The target was an IS200/IS605 family transposase from the Terrabacteria group, possibly a single domain of it: MKGNYTKANRSVYRLTVHIVLVTKYRRLVISEQILIRLKQICSDTCVKWDCNLVEFNGEKDHIHLLVDLNPKVAPVKLIANIKTVTSRLIRQEFSEYLKRFYGDKKVFWTGSYFVASCGGVTIEQLKSYVQNQDTPSGNSPPANPSGITGDPLPV

The starting binder was a 121-residue nanobody: QVQLQESGGGLEQPGGSLRLSCATSGVSITSVDIGWYRQAPGKQRELVATFDISGAIEYADFVEGRFTISRDNAKNTVYLQMNGLRPEDTAVYYCHAERLSPRLFKLLRYWGQGTQVTVSS

Folding the sequences together gives this model.
């Protein structure tokens, strides 16, 4: 909310996107402490891009962001920056914990991500080619996923 | 209703080859991230290989170039060609798909029933 009116914000945030980032190899690495930190970093990053993080939640192997985009911001560039900043800071702050999952590799997210416009029903896929040295690392078992269709039930 | 049906598992000798198939219905394989996981006895499921919806491929490190994921969009089927099989590759192999549901604010995931791959020691 940036204008001289609360109501004036209706023209500032016309595009809302749902972003999903998934951990490298879908490892169950996102602890409660990491999730809290990810939310802070994502919120701060959105503010720096003059965007608004409307909603954030996550599970042990992925996070969901609902972001009101500034019309001047390319979603691909914002998402790339979110991935870079979160990966860097989480790897710095939780390095001992992350060694159990990725060893000495400098990775956190898989190269691709999901994104969809919330203003329409069309799922629009934005592609993120590996922009950094995002190499595969050692084998950690994934979560024991359900053998049925659909997401796990939220808690 | 999304359904994933694996086939092509079996018994093989070390160094041998198998080709797994995942026949998919209820969704286009080009509109989902789709690929393969495996679960060995007493272990958790782990990623083997996956396509994202752009067609980019990711392999787990343990694959070491021995497995190749491919797809036939006309048949809506994904394959895993497994060469240089080792006893450590013994597991149930699952087809797995995921897609975004922005309406539900969820990542939807689907699993097949699995196909057994056994490599004699």
């Amino acid at each position: 909310m940036k204008g001289n009116y609360t109501k004036a914000n209706r023209s500032v945030y016309r595009l809302t996107v749902h972003i999903v980032l998934v951990t490298k190899y879908r490892r169950l690495v996102i602890s409660e402490q990491i999730l809290i930190r990810l939310k802070q970093i994502c919120s701060d990053t959105c503010v720096k891009w003059d965007c608004n993080l409307v909603e954030f939640n996550g599970e042990k192997d992925h996070i969901h962001l609902l972001v009101d985009l500034n019309p001047k911001v390319a979603p691909v560039k914002l998402i790339a920056n979110i991935k870079t900043v979160t990966s860097r800071l989480i790897r710095q702050e939780f390095s001992e914990y992350l060694k159990r999952f990725y060893g000495d590799k400098k990775v956190f997210w898989t190269g691709s991500y999901f994104v969809a416009s919330c203003g329409g029903v069309t799922i629009e896929q934005l592609k993120s080619y590996v922009q950094n040295q995002d190499t595969p690392s050692g084998n950690s078992p994934p979560a024991n996923p359900s053998g049925i269709t659909g997401d796990p039930l939220p808690v | 209703q999304v359904q994933l049906q694996e086939s092509g598992g079996g018994l093989e000798q070390p160094g041998g080859s198998l080709r797994l198939s995942c026949a998919t219905s209820g969704v286009s394989i080009t509109s989902v991230d789709i690929g393969w996981y495996r679960q060995a006895p007493g272990k958790q499921r782990e990623l083997v290989a996956t396509f994202d919806i752009s067609g980019a491929i990711e392999y787990a490190d343990f694959v070491e170039g021995r497995f190749t994921i491919s797809r036939d969009n006309a048949k809506n089927t994904v394959y895993l060609q497994m060469n240089g099989l080792r006893p450590e590759d013994t597991a149930v192999y699952y087809c797995h798909a995921e897609r975004l549901s922005p309406r539900l604010f969820k990542l939807l995931r689907y699993w097949g029933q699995g196909t057994q791959v056994t490599v004699s020691s």

The site combined target strands, bearing His18, Val20, Val22, Glu55, His62, His64 and Phe114, with loops bearing Lys24, Tyr25, Arg26, Asp61, Thr110 and Ser112. Numbering ran sequentially along each chain, not by an antibody scheme. All structures and outcomes described here were computational predictions, not experimental findings. Each mutant was made from the best nanobody so far, termed the template.

The first mutant, threonine 50 to glutamine with phenylalanine 105 to glutamine, was predicted to be a far poorer binder than the template. In CDR3, Phe105 had rested against target His18, Glu55, His64, Leu65 and Leu66, whereas Thr50 in CDR2 only grazed target Arg26. The mutant could not be placed reliably, perhaps through loss of the aromatic packing.

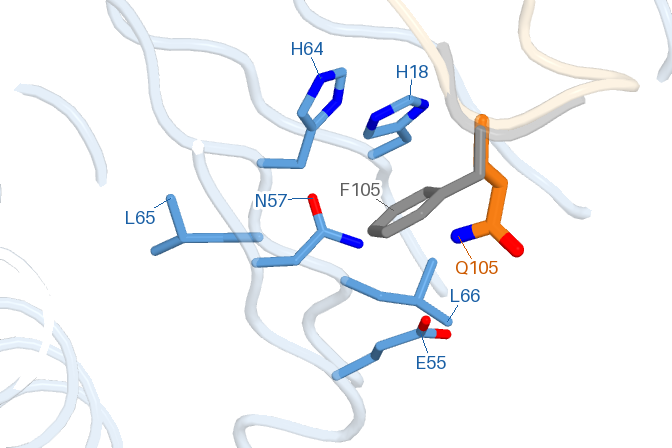
Phenylalanine 105 (gray) to glutamine (orange), overlaid on the template's pose, with target His18, Glu55 and Leu66 (blue). Dashes in these pictures mark polar contacts in a single prediction; the text goes by what most predictions agree on, which may be fewer bonds.

In silico, phenylalanine 105 to tryptophan with arginine 109 to histidine lowered affinity sharply. No dependable complex emerged. The larger ring may have fitted badly, or the mostly neutral histidine may have forfeited the salt bridge from Arg109 to target Asp61.

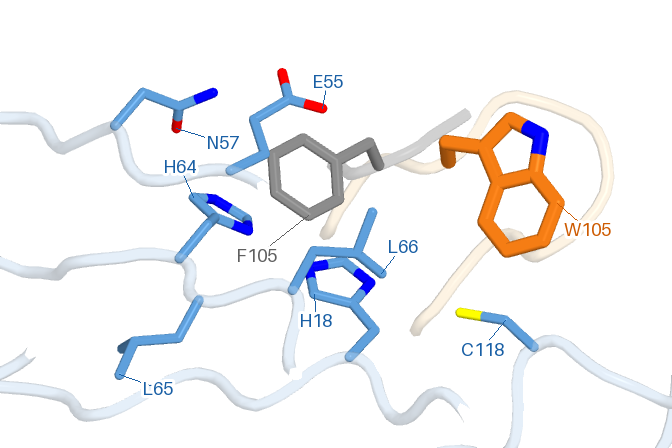
Phenylalanine 105 to tryptophan, overlaid near target His18, His64 and Leu66.

Tyrosine 59 to histidine with leucine 107 to isoleucine likely lost heavily on predicted binding. Tyr59 had merely brushed target Tyr25, but Leu107 had lain against target His62 and Phe114. Branching nearer the backbone might have spoiled that fit, although the mutant's position was too uncertain to tell.

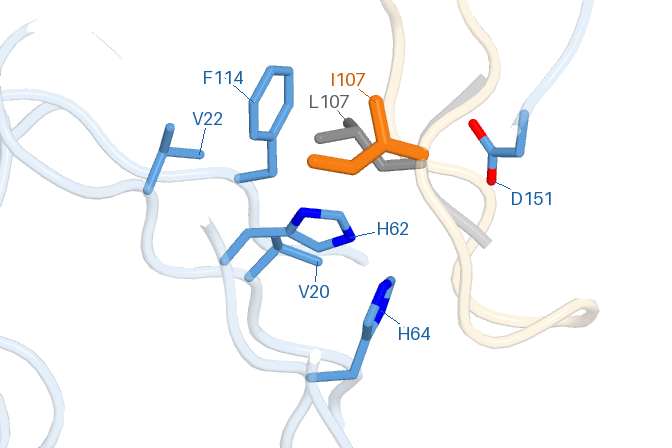
Leucine 107 to isoleucine, overlaid near target Val20, His62 and Phe114.

Glutamate 98 to methionine with arginine 99 to methionine stabilized the modelled complex, and this mutant became the template. Glu98 had paired with target Arg26 and touched target Phe114. Met98 gave up the salt bridge and packed against target Val22 and Phe114, nonpolar neighbours that presumably suited it better than a carboxylate. Position 99 remained marginal. As the binder shifted, Ile53 replaced Asp33 against target Phe114, and Leu100 left target His18.

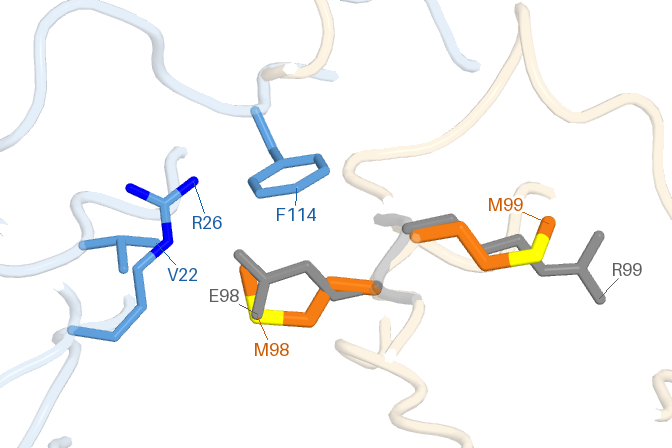
Glutamate 98 and arginine 99, each to methionine, with target Val22, Arg26 and Phe114.

Relative to this template, glutamate 58 to isoleucine, leucine 104 to methionine and arginine 109 to lysine seemed to disfavor complex formation in the model. Glu58 had formed salt bridges with target Lys24 and Arg26 and a hydrogen bond with target Thr110, none of which a hydrocarbon side chain could supply. Met104 lost the contacts of Leu104 with target Tyr129. Lys109 still bridged to target Asp61, making the other two mutations likelier causes.

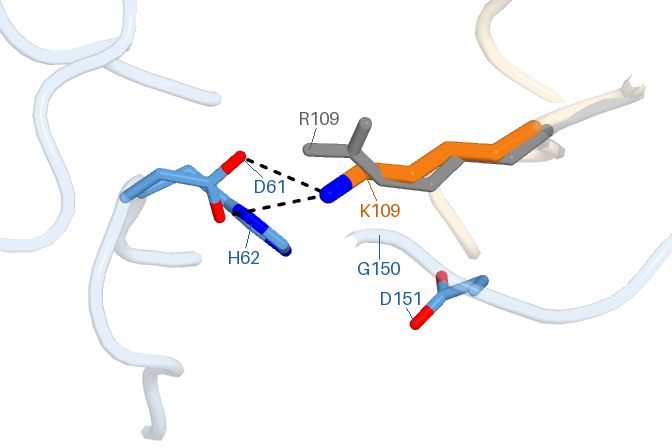
Arginine 109 to lysine, with target Asp61 and His62.

With proline 102 to valine, phenylalanine 105 to arginine and arginine 109 to lysine, predicted affinity was higher, and all three were carried forward. In the template, Phe105 had lain among target His18, Cys118, Val121, Leu126 and Tyr129. In a shifted pose, Arg105 instead formed a salt bridge with target Glu55, suggesting that charge pairing could substitute for aromatic packing. Val102 lightly touched target His18 and Ala116 to Cys118, whereas proline had lacked a stable contact, and Lys109 retained its partner, target Asp61.

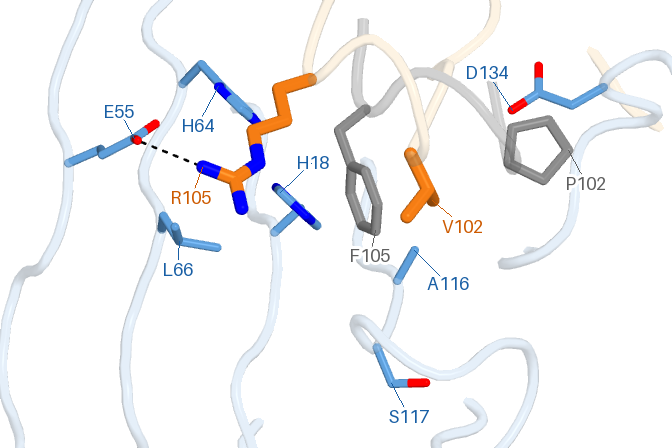
Phenylalanine 105 to arginine and proline 102 to valine, with target His18, Glu55 and Ala116.

Aspartate 33 to methionine, glutamate 58 to glutamine and arginine 105 to tyrosine were predicted to leave a much poorer binder. Each removed a charge engaged in salt bridges: Asp33 with target Arg26, Glu58 with target Lys24 and Arg26, and Arg105 with target Glu55. Their combined loss plausibly explained why no credible binding mode remained.

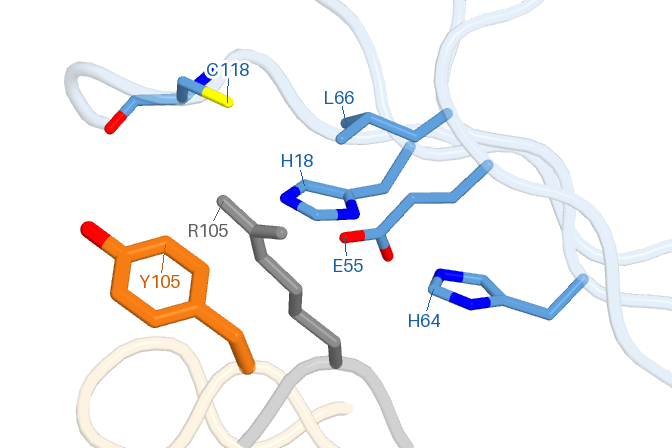
Arginine 105 to tyrosine, overlaid near target His18 and Glu55.

In silico, aspartate 33 to glutamate, aspartate 52 to tyrosine and arginine 103 to histidine lowered affinity. Glu33 kept the bridge to target Arg26, Tyr52 hydrogen-bonded to target Thr110 where Asp52 had bonded to target Ser112, and position 103 stayed peripheral. The cost may have arisen indirectly, since the binder moved, losing the packing of Glu58 against target Lys24 and of Leu107 against target Val20.

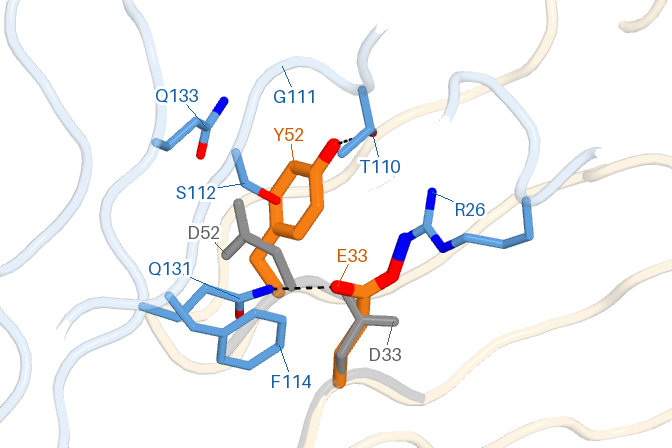
Aspartate 52 to tyrosine and aspartate 33 to glutamate, with target Arg26, Thr110 and Ser112.

Isoleucine 53 to leucine with lysine 109 to tyrosine likely fell far behind the template in computed binding. Ile53 had packed against target Phe114, and Lys109 had paired with target Asp61. Altered branching, the missing charge or both could have left the mutant without a trustworthy pose.

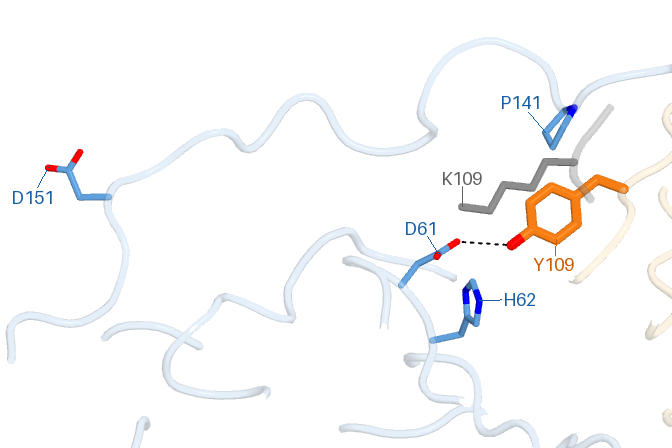
Lysine 109 to tyrosine, with target Asp61 and His62.

Threonine 50 to tryptophan with valine 102 to threonine greatly destabilized the modelled complex, leaving its geometry unresolved. Both original residues had touched the target only lightly, so lost contacts explained little. The bulky indole may instead have crowded target Arg26.

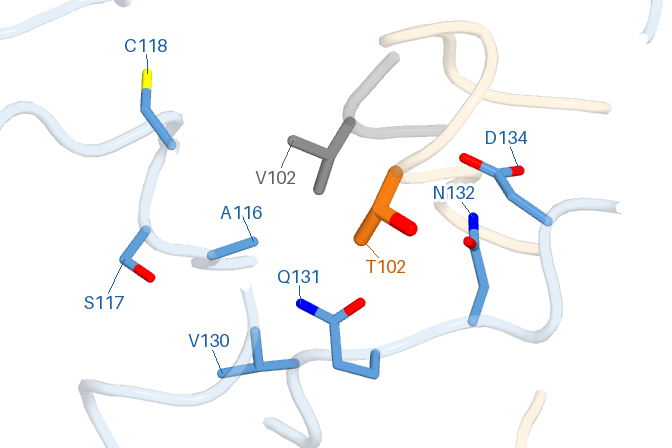
Valine 102 to threonine, overlaid near target Ala116, Ser117 and Cys118.

Glutamate 58 to threonine with arginine 105 to lysine seemed, in the prediction, to disfavor complex formation strongly. No reliable arrangement was found. Short, neutral threonine could not reproduce the bridges to target Lys24 and Arg26, while lysine, although still positive, may have engaged target Glu55 less well than arginine.

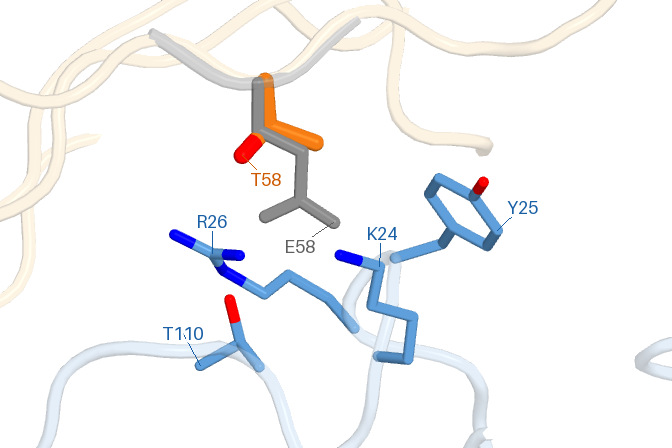
Glutamate 58 to threonine, overlaid near target Lys24, Tyr25, Arg26 and Thr110.

For isoleucine 53 to leucine, serine 54 to threonine and tyrosine 110 to tryptophan, expected affinity was far lower. Leu53 scarcely reached target Phe114, where isoleucine had packed, and neither Thr54 nor Trp110 made a lasting contact. The pose also moved, breaking the bridge between Glu58 and target Arg26, which may have magnified these conservative changes.

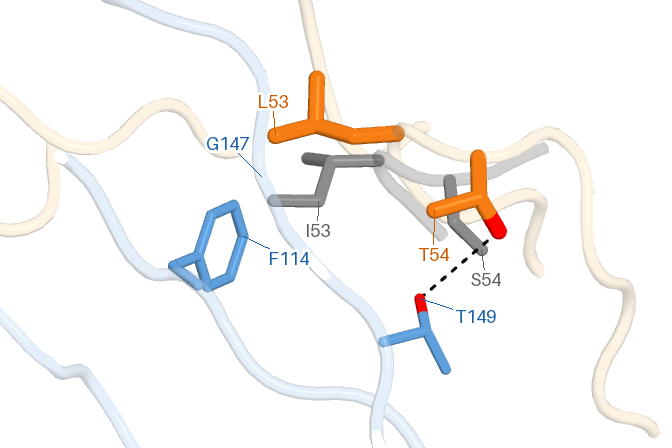
Isoleucine 53 to leucine and serine 54 to threonine, with target Phe114 and Thr149.

Leucine 100 to arginine with arginine 105 to tyrosine was predicted to give a far weaker binder. The mutant had no well-defined placement. Arginine probably brought an unwelcome charge to where Leu100 had met target His18 and Phe114, while tyrosine could not maintain the salt bridge to target Glu55.

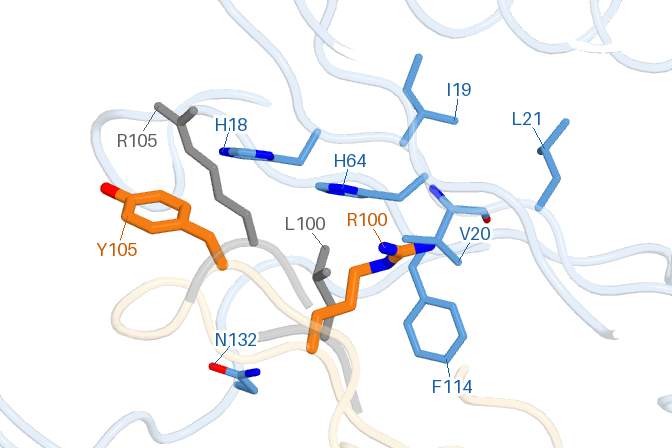
Leucine 100 to arginine and arginine 105 to tyrosine, overlaid near target His18, Val20 and Phe114.

Serine 54 to asparagine with leucine 100 to phenylalanine stabilized the predicted complex, and both entered the template. Phe100 kept the contacts with target His18 and Phe114 and added target Val20 and His64, while Val102 settled against target His18 as the pose adjusted. Asn54, like serine, only skimmed target Ser112, so fuller coverage of the strands by the broad ring was the likelier explanation.

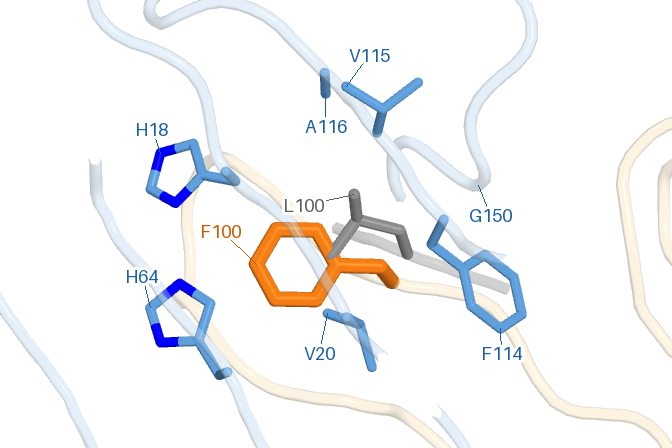
Leucine 100 to phenylalanine, with target His18, Val20, His64 and Phe114.

Asparagine 54 to glutamate with methionine 99 to arginine likely lost to the template on predicted binding. Glu54 lay near target Glu124, suggesting repulsion, whereas Arg99, like methionine, hardly touched target Phe114. In the shifted complex, Asp52 lost its hydrogen bond to target Ser112, Ile53 its packing against target Phe114, and Glu58 its packing against target Tyr25.

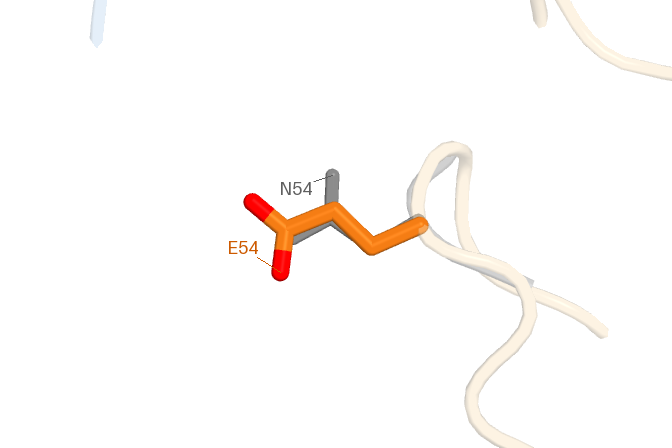
Asparagine 54 to glutamate, with no target residue near enough to be drawn.

The best design overall therefore carried Asn54, Met98, Met99, Phe100, Val102, Arg105 and Lys109. It was predicted to bind far better than the starting nanobody, with moderate confidence in its interface: QVQLQESGGGLEQPGGSLRLSCATSGVSITSVDIGWYRQAPGKQRELVATFDINGAIEYADFVEGRFTISRDNAKNTVYLQMNGLRPEDTAVYYCHAMMFSVRLRKLLKYWGQGTQVTVSS

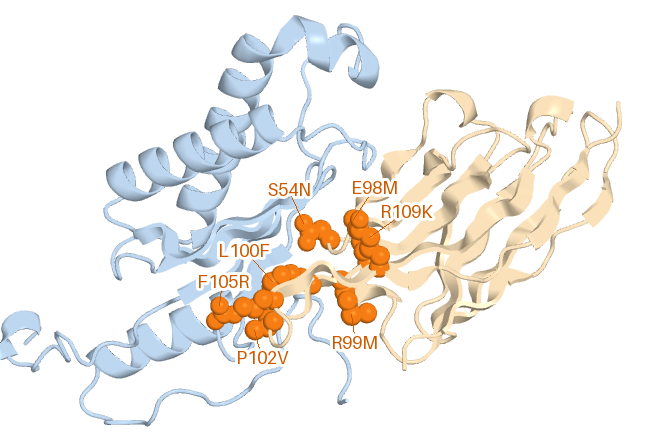
The final complex, with the target pale blue, the binder pale orange and the mutated side chains as orange spheres.

The predictions favored a nonpolar core flanked by complementary charges. On the binder, Ile53, Met98, an aromatic Phe100 and Leu107 covered target Phe114 and the neighbouring strands. Acidic Asp33 and Glu58 engaged the target's basic Lys24 to Arg26 loop, Asp52 hydrogen-bonded to target Ser112, and basic Arg105 and Lys109 paired with target Glu55 and Asp61, respectively. The models disfavored mutants that neutralized those salt bridges, charged position 100, changed the branching at 53 or 107, enlarged 50 or 52, or placed an acid at 54. Because mutations always came in groups, each positional preference remained an inference.